# Design review: a helical minibinder against a fungal NACHT-NTPase N-terminal domain protein

The target is the NACHT-NTPase and P-loop NTPases N-terminal domain-containing protein from the Fusarium sambucinum species complex. Structures and binding outcomes here are all computed, none measured, and any of them could be wrong.

Target sequence: MENFPQVAQALQTLNGSVAGLNAAIQGGTQSDAGQVRVQMAADQVKQSLKYLNNCKSSIEEHPDEYQDDAKKNASGPCSGQIVASLSALAQGIENAHESFPDNVASELKSVLEEFEKVQSSWEQLAQDNGASADNHYPGLLPRLPQHLDGAFEKLGGR

Starting design, an 88-residue minibinder: SDDFKKEPLDPEKLEKARKATKNYQDRFKKIYEEHGNDPKILKELSSSLIEYLEKYPVNKLVALYNEFRGDEDISNALKPVLQPKLDQ

Predicted structure:
């Protein structure tokens, strides 16, 4: 049984939207159709991040469950999937960023900035629970943007 | 290459499409509030909205999407129709 099933569902949704955004980038960004694909995929990622942030209250209302080592360590499959998808997105942006039209670059920068809000939203909860690793939710969630550091560097978000 | 042909949209036709799409989405939300746990009804409503939107050419759907990106209900209703047309 997965701990925090709402968070696990949000991460699965986010994983799909991140993979979809990378696929939109790989499909090409120079055409009008390609730019619309990126717009729609970027919006989907932002909606997935909003859903993830809305899940925080379910954890805050049950802090004793968040301290349970078995529940904290149950993020394994979700963490592997989302980390791989974020790493692939970062690589996709790094490989193609010089060819991005301005509107595509702006859309992607906006997505990266939304990931920084995830770090800010979850950082206090992670500190309160002594989180240090990606294999449980307190460590994973505030560190999601770290997997996009290369993309932030190329798009000028830091 | 991209075969998508860009046309300037008639503002009156764009507004009519906006109102029609919003009306379908409002009907969806109302029935969802009344029947929210029945995925069969939700699937039927989504199919009806998709069928309605399939009548629009891709350039009008793009203009409608750009106009209503800030409205998640409308933009999410457009995505299932627009994505396949972009891939053509």
């Amino acid at each position: 049984m997965e701990n925090f099933p709402q968070v696990a569902q949000a991460l699965q949704t986010l994983n799909g939207s991140v993979a979809g955004l990378n696929a939109a980038i790989q499909g090409g960004t120079q055409s009008d159709a390609g730019q619309v694909r990126v717009q729609m995929a970027a919006d989907q990622v932002k909606q997935s991040l909003k859903y993830l942030n809305n899940c925080k209250s379910s954890i805050e209302e049950h802090p004793d469950e968040y301290q349970d080592d078995a529940k904290k360590n149950a993020s394994g499959p979700c963490s592997g999937q989302i980390v791989a998808s974020l790493s692939a997105l970062a690589q996709g942006i790094e490989n193609a960023h010089e060819s991005f039209p301005d509107n595509v670059a702006s859309e992607l920068k906006s997505v990266l900035e939304e990931f920084e809000k995830v770090q800010s939203s979850w950082e206090q909860l992670a500190q309160d629970n002594g989180a240090s690793a990606d294999n449980h939710y307190p460590g994973l969630l505030p560190r999601l943007p770290q997997h996009l550091d290369g993309a932030f560097e190329k798009l000028g978000g830091r | 290459s991209d075969d998508f042909k860009k046309e300037p949209l008639d503002p009156e036709k764009l507004e009519k499409a906006r109102k029609a799409t919003k009306n379908y989405q409002d009907r969806f939300k109302k029935i969802y509030e009344e029947h929210g746990n029945d995925p069969k009804i939700l699937k039927e409503l989504s199919s009806s909205l998709i069928e309605y939107l399939e009548k629009y050419p891709v350039n009008k759907l793009v203009a409608l999407y750009n106009e209503f990106r800030g409205d998640e209900d409308i933009s999410n209703a457009l995505k299932p129709v627009l994505q396949p047309k972009l891939d053509q």

The binder sat mainly along the target's helical stretch from D32 to K50, with E107 also in reach. At one end, D2 and F4 in the binder's N-terminal loop met target S31, D32 and A33. In the middle, Y65 and R69 on helix 3 reached target D43, and R69 also paired with E107. On helix 4, E72 formed a salt bridge with target K50, N76 and K79 hydrogen-bonded to Q47 and Q44, and L82 and Q83 lay against M40. Near the C-terminus, L86 covered target A33, V36 and R37, while D87 paired with R37. This was the first working design.

Round 1. N66->D + R69->L + E72->N on the binder: predicted binding down vs. the working design. N66 and R69 sit on helix 3, E72 at the start of helix 4. R69 had bridged target D43 and E107, and E72 had bridged K50. The new complex could not be placed with confidence, so its contacts are unknown. Leucine and asparagine carry no charge, so losing both salt bridges probably hurt. The working design stayed.

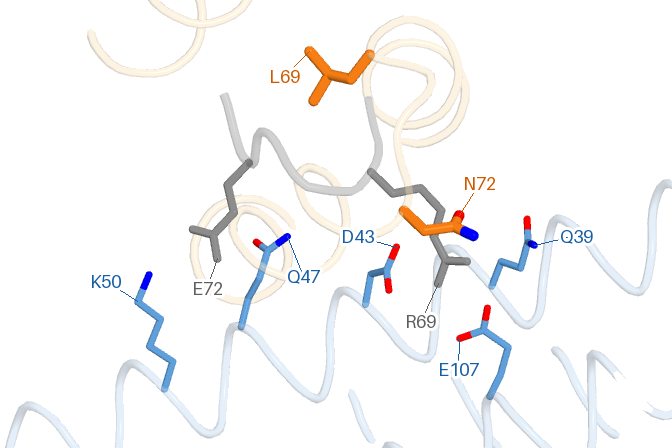
R69->L and E72->N on the earlier pose, old side chains gray, new ones orange, and target residues including D43, K50 and E107 blue. Only one of the repeated predictions is pictured each time, with dashes for its possible hydrogen bonds; the text follows the consensus of the predictions, so the two can differ.

Round 2. In our computational screen, Y65->E + E72->Q + L86->F was predicted to weaken binding. Y65, on helix 3, had rested on target M40 and hydrogen-bonded to D43; E72 had bridged K50; L86, near the end of helix 4, had covered A33, V36 and R37. No reliable pose came back. Glutamate at 65 would put a negative charge near negative D43, a likely contributor. None of the swaps was kept.

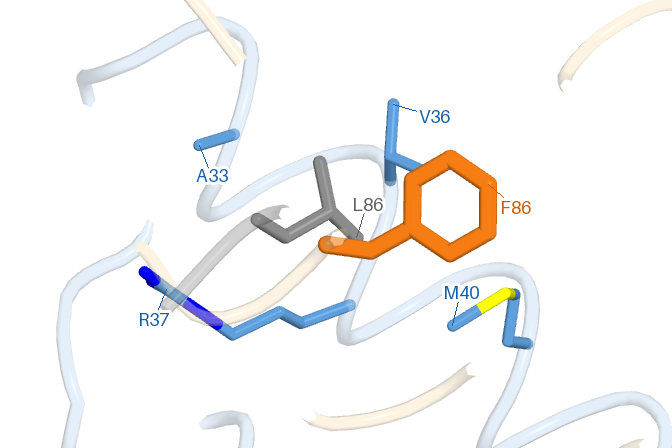
L86->F on the earlier pose, with target A33, V36, R37 and M40.

Round 3. Scored E72->Q + S75->Q + L86->Y. Verdict: a predicted loss. All three lie on helix 4. E72 had its salt bridge to target K50, S75 only grazed Q47, and L86 sat over A33, V36 and R37. The variant's pose was too uncertain to read. Glutamine is polar but uncharged, so it could not keep the bridge to K50, which may be part of the cost. The working design was unchanged.

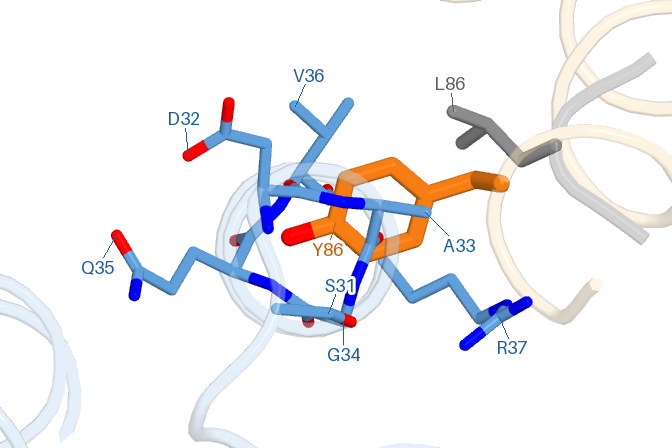
L86->Y on the earlier pose, with nearby target residues including A33, V36 and R37.

Round 4. The K16->E + I74->V + K79->A mutation is predicted to spare affinity for the target. K16 on helix 1 and I74 on helix 4 had no steady target contact before or after. K79, also on helix 4, had rested on target M40 and hydrogen-bonded to Q44; alanine kept only a light touch on M40. Meanwhile the binder's N76 gained a hydrogen bond to Q44, which perhaps made up for the lysine's. With no gain, the swaps were not carried forward.

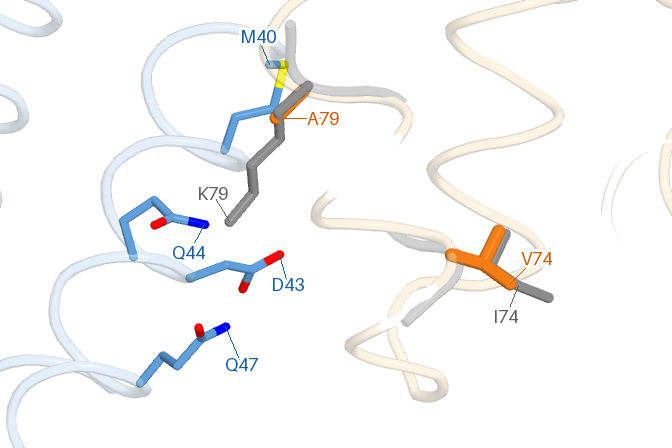
K79->A and I74->V, with target M40, D43, Q44 and Q47.

Round 5. K6->E + L82->F + L86->Q on the binder: predicted binding down vs. the working design. K6, in the N-terminal loop, had no steady contact. L82 on helix 4 had packed against target M40, and L86 against A33, V36 and R37. The model lost confidence in the binding pose. Polar glutamine is a poor match for the greasy part of L86's site, a plausible reason, though the swaps were not separated. The working design stood.

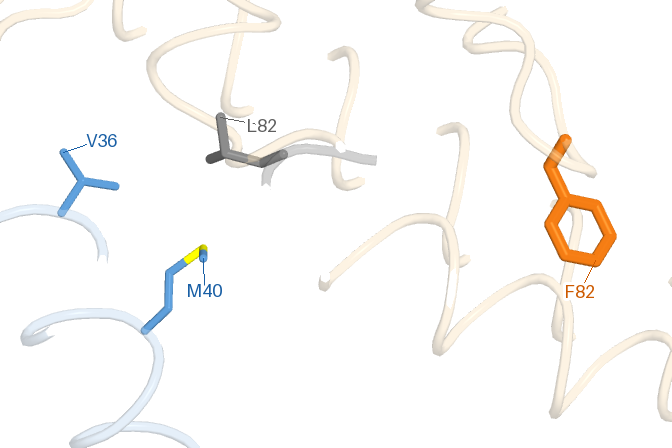
L82->F on the earlier pose, with target V36 and M40.

Round 6. In our computational screen, R69->E + E72->L + L82->A was predicted to weaken binding. R69 on helix 3 had paired with target D43 and E107; on helix 4, E72 had paired with K50 and L82 had lain on M40. Afterward the docking was unresolved. Glutamate at 69 would face two target acids with a like charge, which probably counted against it. Nothing was carried forward.

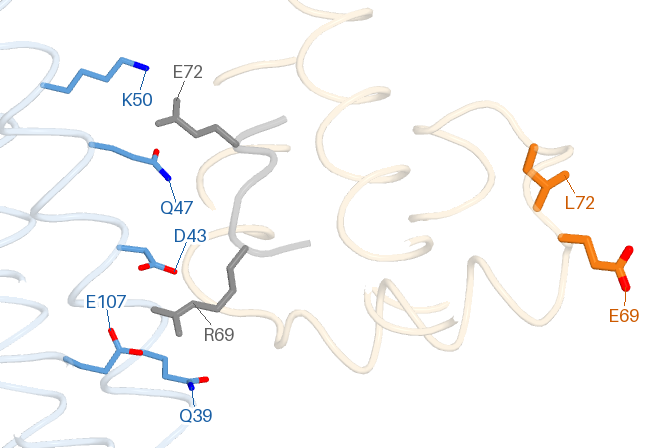
R69->E and E72->L on the earlier pose, with target residues including D43, K50 and E107.

Round 7. Scored R69->K + L82->F + L86->V. Verdict: a predicted loss. The helix 3 arginine had bridged target D43 and E107, while the two helix 4 leucines had covered M40 and the A33, V36 and R37 patch. The new arrangement was not trustworthy. Lysine keeps the positive charge, and phenylalanine and valine stay nonpolar, so charge and polarity alone don't explain this result. The working design was retained.

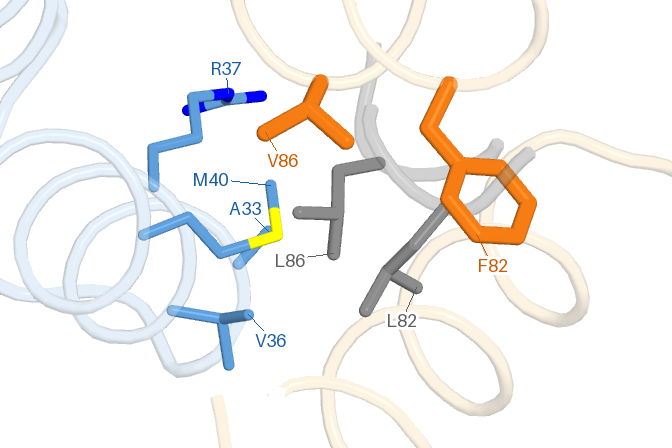
L86->V and L82->F on the earlier pose, with target A33, V36, R37 and M40.

Round 8. The D2->Q + R69->E + L82->A mutation is predicted to compromise affinity for the target. D2, in the N-terminal loop, had touched target S31 and hydrogen-bonded to the backbone of D32 and A33. R69 had held D43 and E107, and L82 had packed on M40. No dependable pose emerged. Reversing the charge at 69 beside two acids is again a likely problem, though its share can't be isolated. The swaps were dropped.

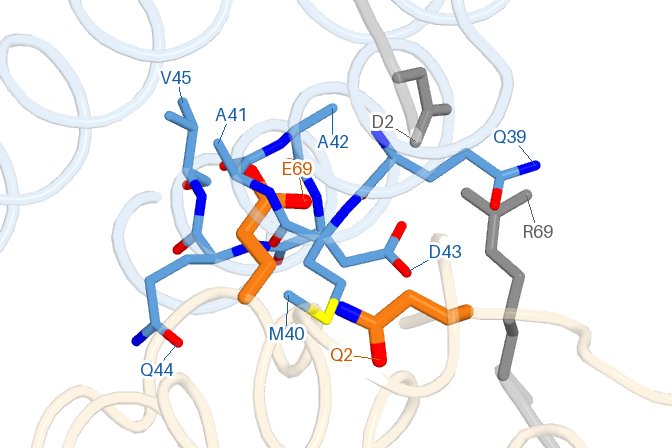
D2->Q and R69->E on the earlier pose, with target residues including Q39 and D43.

Round 9. R69->M + E72->R + K79->E on the binder: predicted binding down vs. the working design. R69 on helix 3 had paired with target D43 and E107. On helix 4, E72 had paired with K50, and K79 had contacted M40 and Q44. The computed placement became unreliable. Arginine at 72 would set positive against positive K50, which may have contributed. The working design remained.

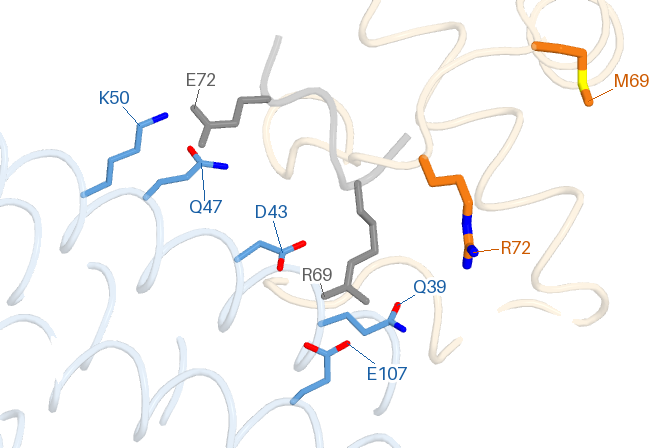
R69->M and E72->R on the earlier pose, with target residues including D43, K50 and E107.

Round 10. In our computational screen, E72->Y + L82->I + Q83->T was predicted to strengthen binding. All three sit on helix 4. Y72 still lay on target Q47 and exchanged the glutamate's salt bridge to K50 for a hydrogen bond. I82 kept the packing on M40, while T83 touched that methionine only lightly. Tyrosine's aromatic yet polar side chain may suit this spot, but the three swaps were not tested apart. All three entered the working design.

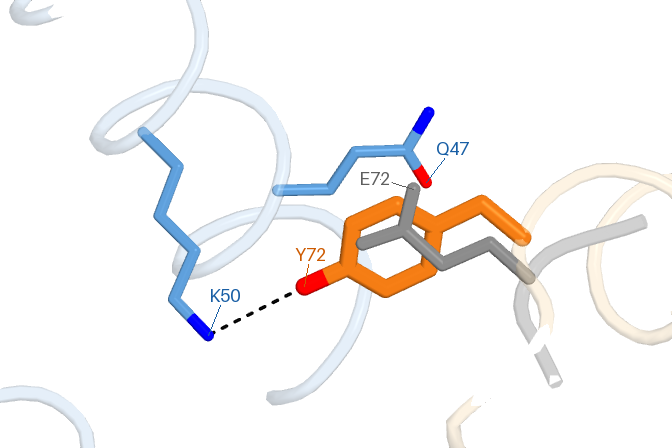
E72->Y, with target Q47 and K50.

Round 11. Scored Y65->F + R69->Y + T83->L. Verdict: a large predicted loss. On helix 3, Y65 had packed on target Q39 and M40 and hydrogen-bonded to D43, and R69 had bridged D43 and E107. T83 on helix 4 had brushed M40. The complex could not be modelled confidently. Phenylalanine cannot make the tyrosine's side-chain hydrogen bond, and tyrosine cannot replace the arginine's charge, so weaker ties to D43 are a likely cause. The working design was untouched.

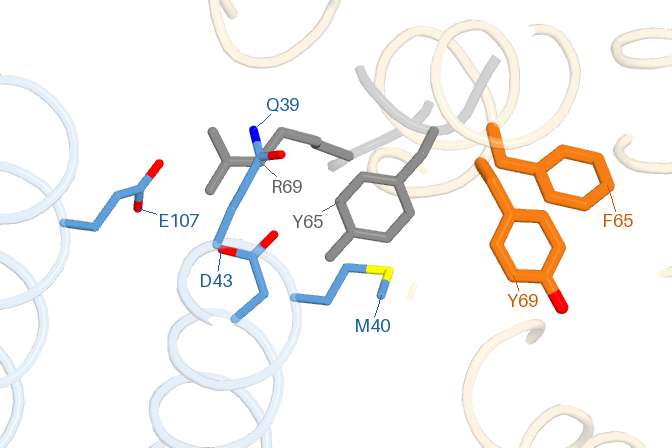
R69->Y and Y65->F on the earlier pose, with target Q39, M40, D43 and E107.

Round 12. The D2->E + D3->N + K79->A mutation is predicted to boost affinity for the target. In the N-terminal loop, D2 had lacked a steady contact in this working design, and D3 had placed its negative charge close to target D32. E2 now made a backbone hydrogen bond to D32, and N3 touched it lightly. On helix 4, A79 gave up the lysine's contacts with M40 and Q44, while N76 gained a hydrogen bond to Q44. Removing the like charge at position 3 probably helped. All three swaps were carried forward.

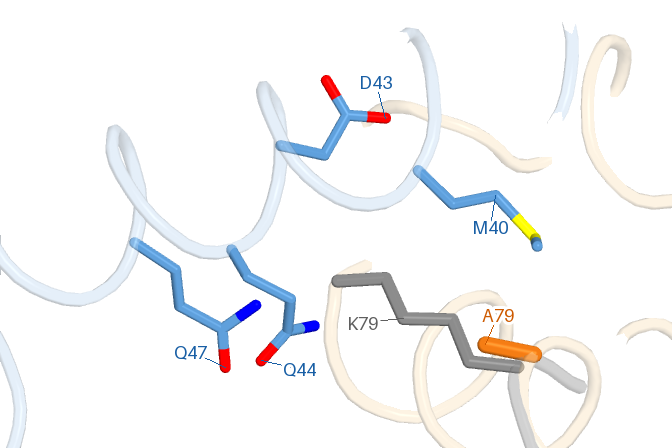
K79->A, with target M40, D43, Q44 and Q47.

Round 13. F4->I + R69->K + N76->D on the binder: predicted binding well down vs. the working design. F4 in the N-terminal loop had packed on target D32 and A33, R69 on helix 3 had bridged D43 and E107, and N76 on helix 4 had hydrogen-bonded to Q44 and Q47. No confident placement survived. Isoleucine is nonpolar but lacks the aromatic ring, a possible factor; lysine's retained charge did not rescue the set. The swaps were left out.

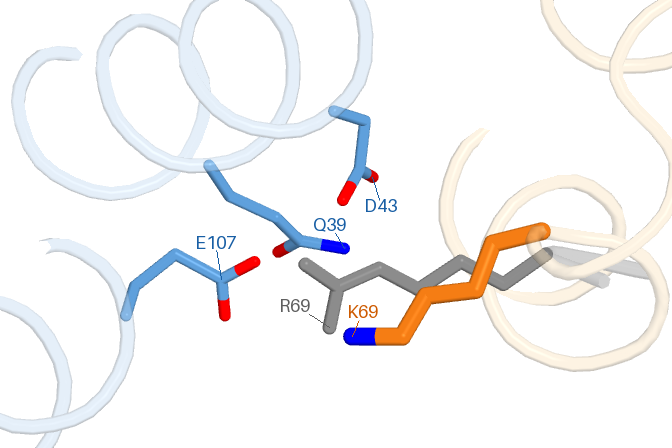
R69->K, with target Q39, D43 and E107.

Round 14. In our computational screen, E2->D + R69->F + I82->T was predicted to weaken binding strongly. E2 had made a backbone hydrogen bond to target D32, R69 had paired with D43 and E107, and I82 on helix 4 had packed on M40. The resulting pose was unclear. Uncharged phenylalanine cannot form the arginine's salt bridges, a probable part of the loss. The working design held.

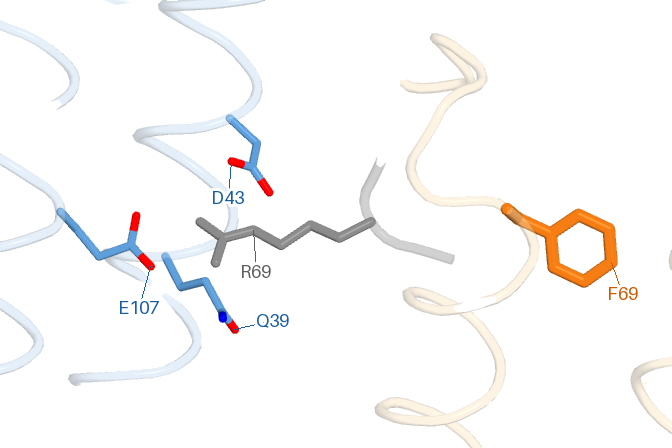
R69->F on the earlier pose, with target Q39, D43 and E107.

Round 15. Scored F4->Q + K5->V + N66->H. Verdict: a predicted loss. This time the pose could be read. In the N-terminal loop, F4 lost its packing on target D32 and A33, and K5 its light touch on D32. On helix 3, H66 kept the hydrogen bond to Q39, but neighboring Y65 no longer packed there. Replacing aromatic phenylalanine with polar glutamine probably loosened the loop. None of the swaps was adopted.

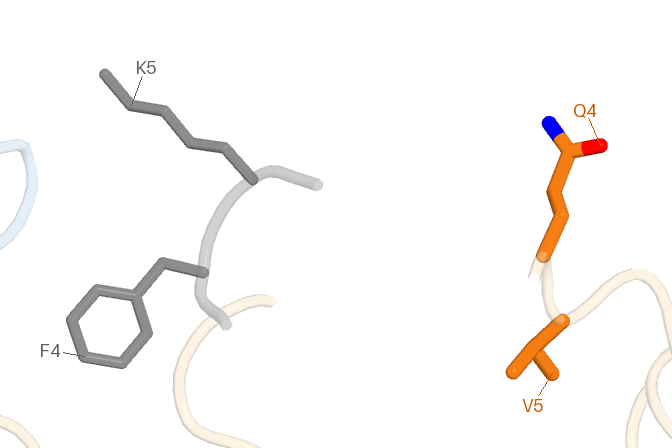
F4->Q and K5->V, the old binder laid onto the new pose, with no target residue close enough to be drawn.

Round 16. The S1->K + R69->N + A79->F mutation is predicted to badly compromise affinity for the target. S1, at the start of the N-terminal loop, had grazed target D32; R69 had bridged D43 and E107; A79 on helix 4 had brushed M40. The interface could not be resolved. Neutral asparagine cannot replace the arginine's two salt bridges, which likely mattered, but phenylalanine's bulk at 79 is not excluded. The working design continued unchanged.

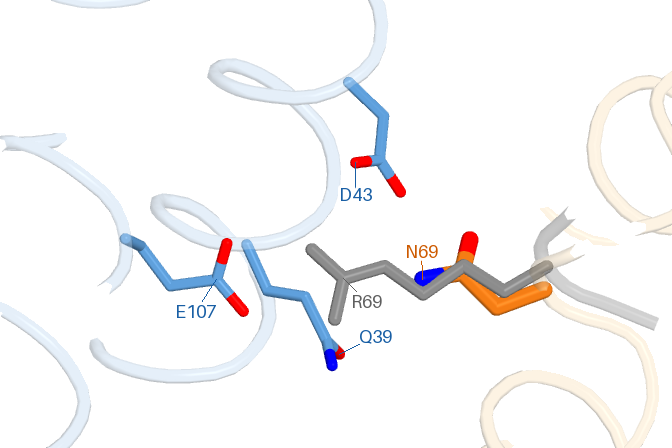
R69->N on the earlier pose, with target Q39, D43 and E107.

Round 17. S48->D + K60->V + S75->A on the binder: predicted binding well up vs. the working design. These residues sit on helices 2, 3 and 4, and none had a steady target contact before or after. The new contacts appeared elsewhere: E2 formed backbone hydrogen bonds with target D32 and A33, and N3's side chain hydrogen-bonded to the backbone of D32. The contacts don't show how such distant swaps brought this about. All three joined the working design.

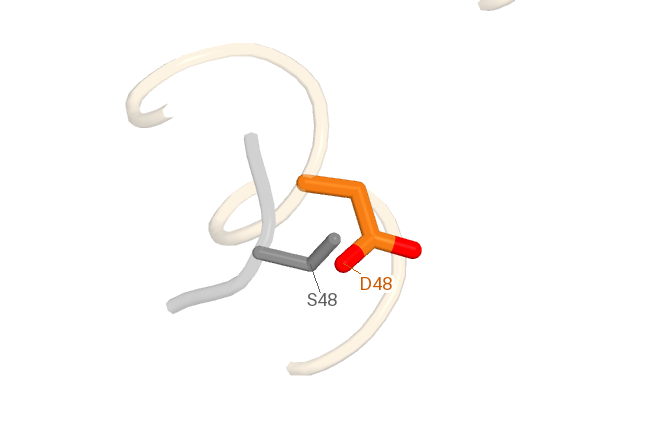
S48->D, with no target residue close enough to be drawn.

Round 18. In our computational screen, E2->M + F4->Q + K6->R was predicted to leave binding unchanged. All three are in the N-terminal loop. M2 and Q4 lost the contacts E2 and F4 had made with target D32 and A33, and F4's with V36. N3 and K5 also lost their hydrogen bonds to D32. In return, R6 formed a salt bridge with D32, an attraction between opposite charges that may have offset the losses. With no gain, the swaps were not kept.

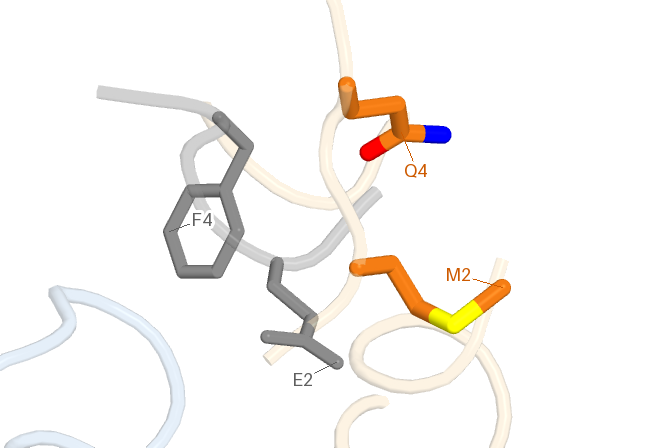
F4->Q and E2->M, the old binder laid onto the new pose, with no target residue close enough to be drawn.

The overall best was therefore the working design from round 17, predicted to bind far better than the start. It carries D2->E, D3->N, S48->D, K60->V, E72->Y, S75->A, K79->A, L82->I and Q83->T.

Final design: SENFKKEPLDPEKLEKARKATKNYQDRFKKIYEEHGNDPKILKELSSDLIEYLEKYPVNVLVALYNEFRGDYDIANALAPVITPKLDQ

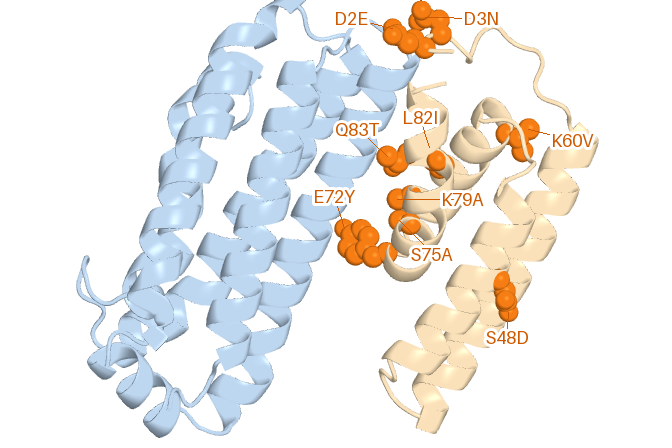
The whole final complex, target pale blue and binder pale orange, with side chains that differ from the start as orange spheres.

For this target, the predictions favor a positive anchor facing D43 and E107. Arginine at binder position 69 held that place throughout; leucine, methionine, phenylalanine, tyrosine, asparagine, glutamate and even lysine appeared only in losing sets. Other swaps always came along, so the evidence is repeated but not isolated. Tyrosine at 65, hydrogen-bonded to D43, also looks worth keeping, since glutamate and phenylalanine there both came with losses.

Against target M40, the predictions favor leucine or isoleucine at 82; alanine, threonine and phenylalanine appeared only in losing sets. Leucine at 86 suits the patch of A33, V36 and R37, and no replacement tried there was kept. Tyrosine at 72, beside Q47 and K50, came with a gain, while the other replacements came with losses. Small alanine is tolerated at 79, where it appeared in one flat set and one improved one, and N76 can then hydrogen-bond to Q44.

At the N-terminal loop, glutamate at 2 and asparagine at 3 accompanied gains, and the predictions favor keeping extra negative charge away from target D32. Phenylalanine at 4 packs well, but its importance is less certain: glutamine there came with one loss and one flat result. Above all, the predictions advise against placing acids near D43 and E107 or a positive charge near K50. Swaps away from the interface also deserve testing, since one such set brought a large predicted gain that its own contacts cannot explain.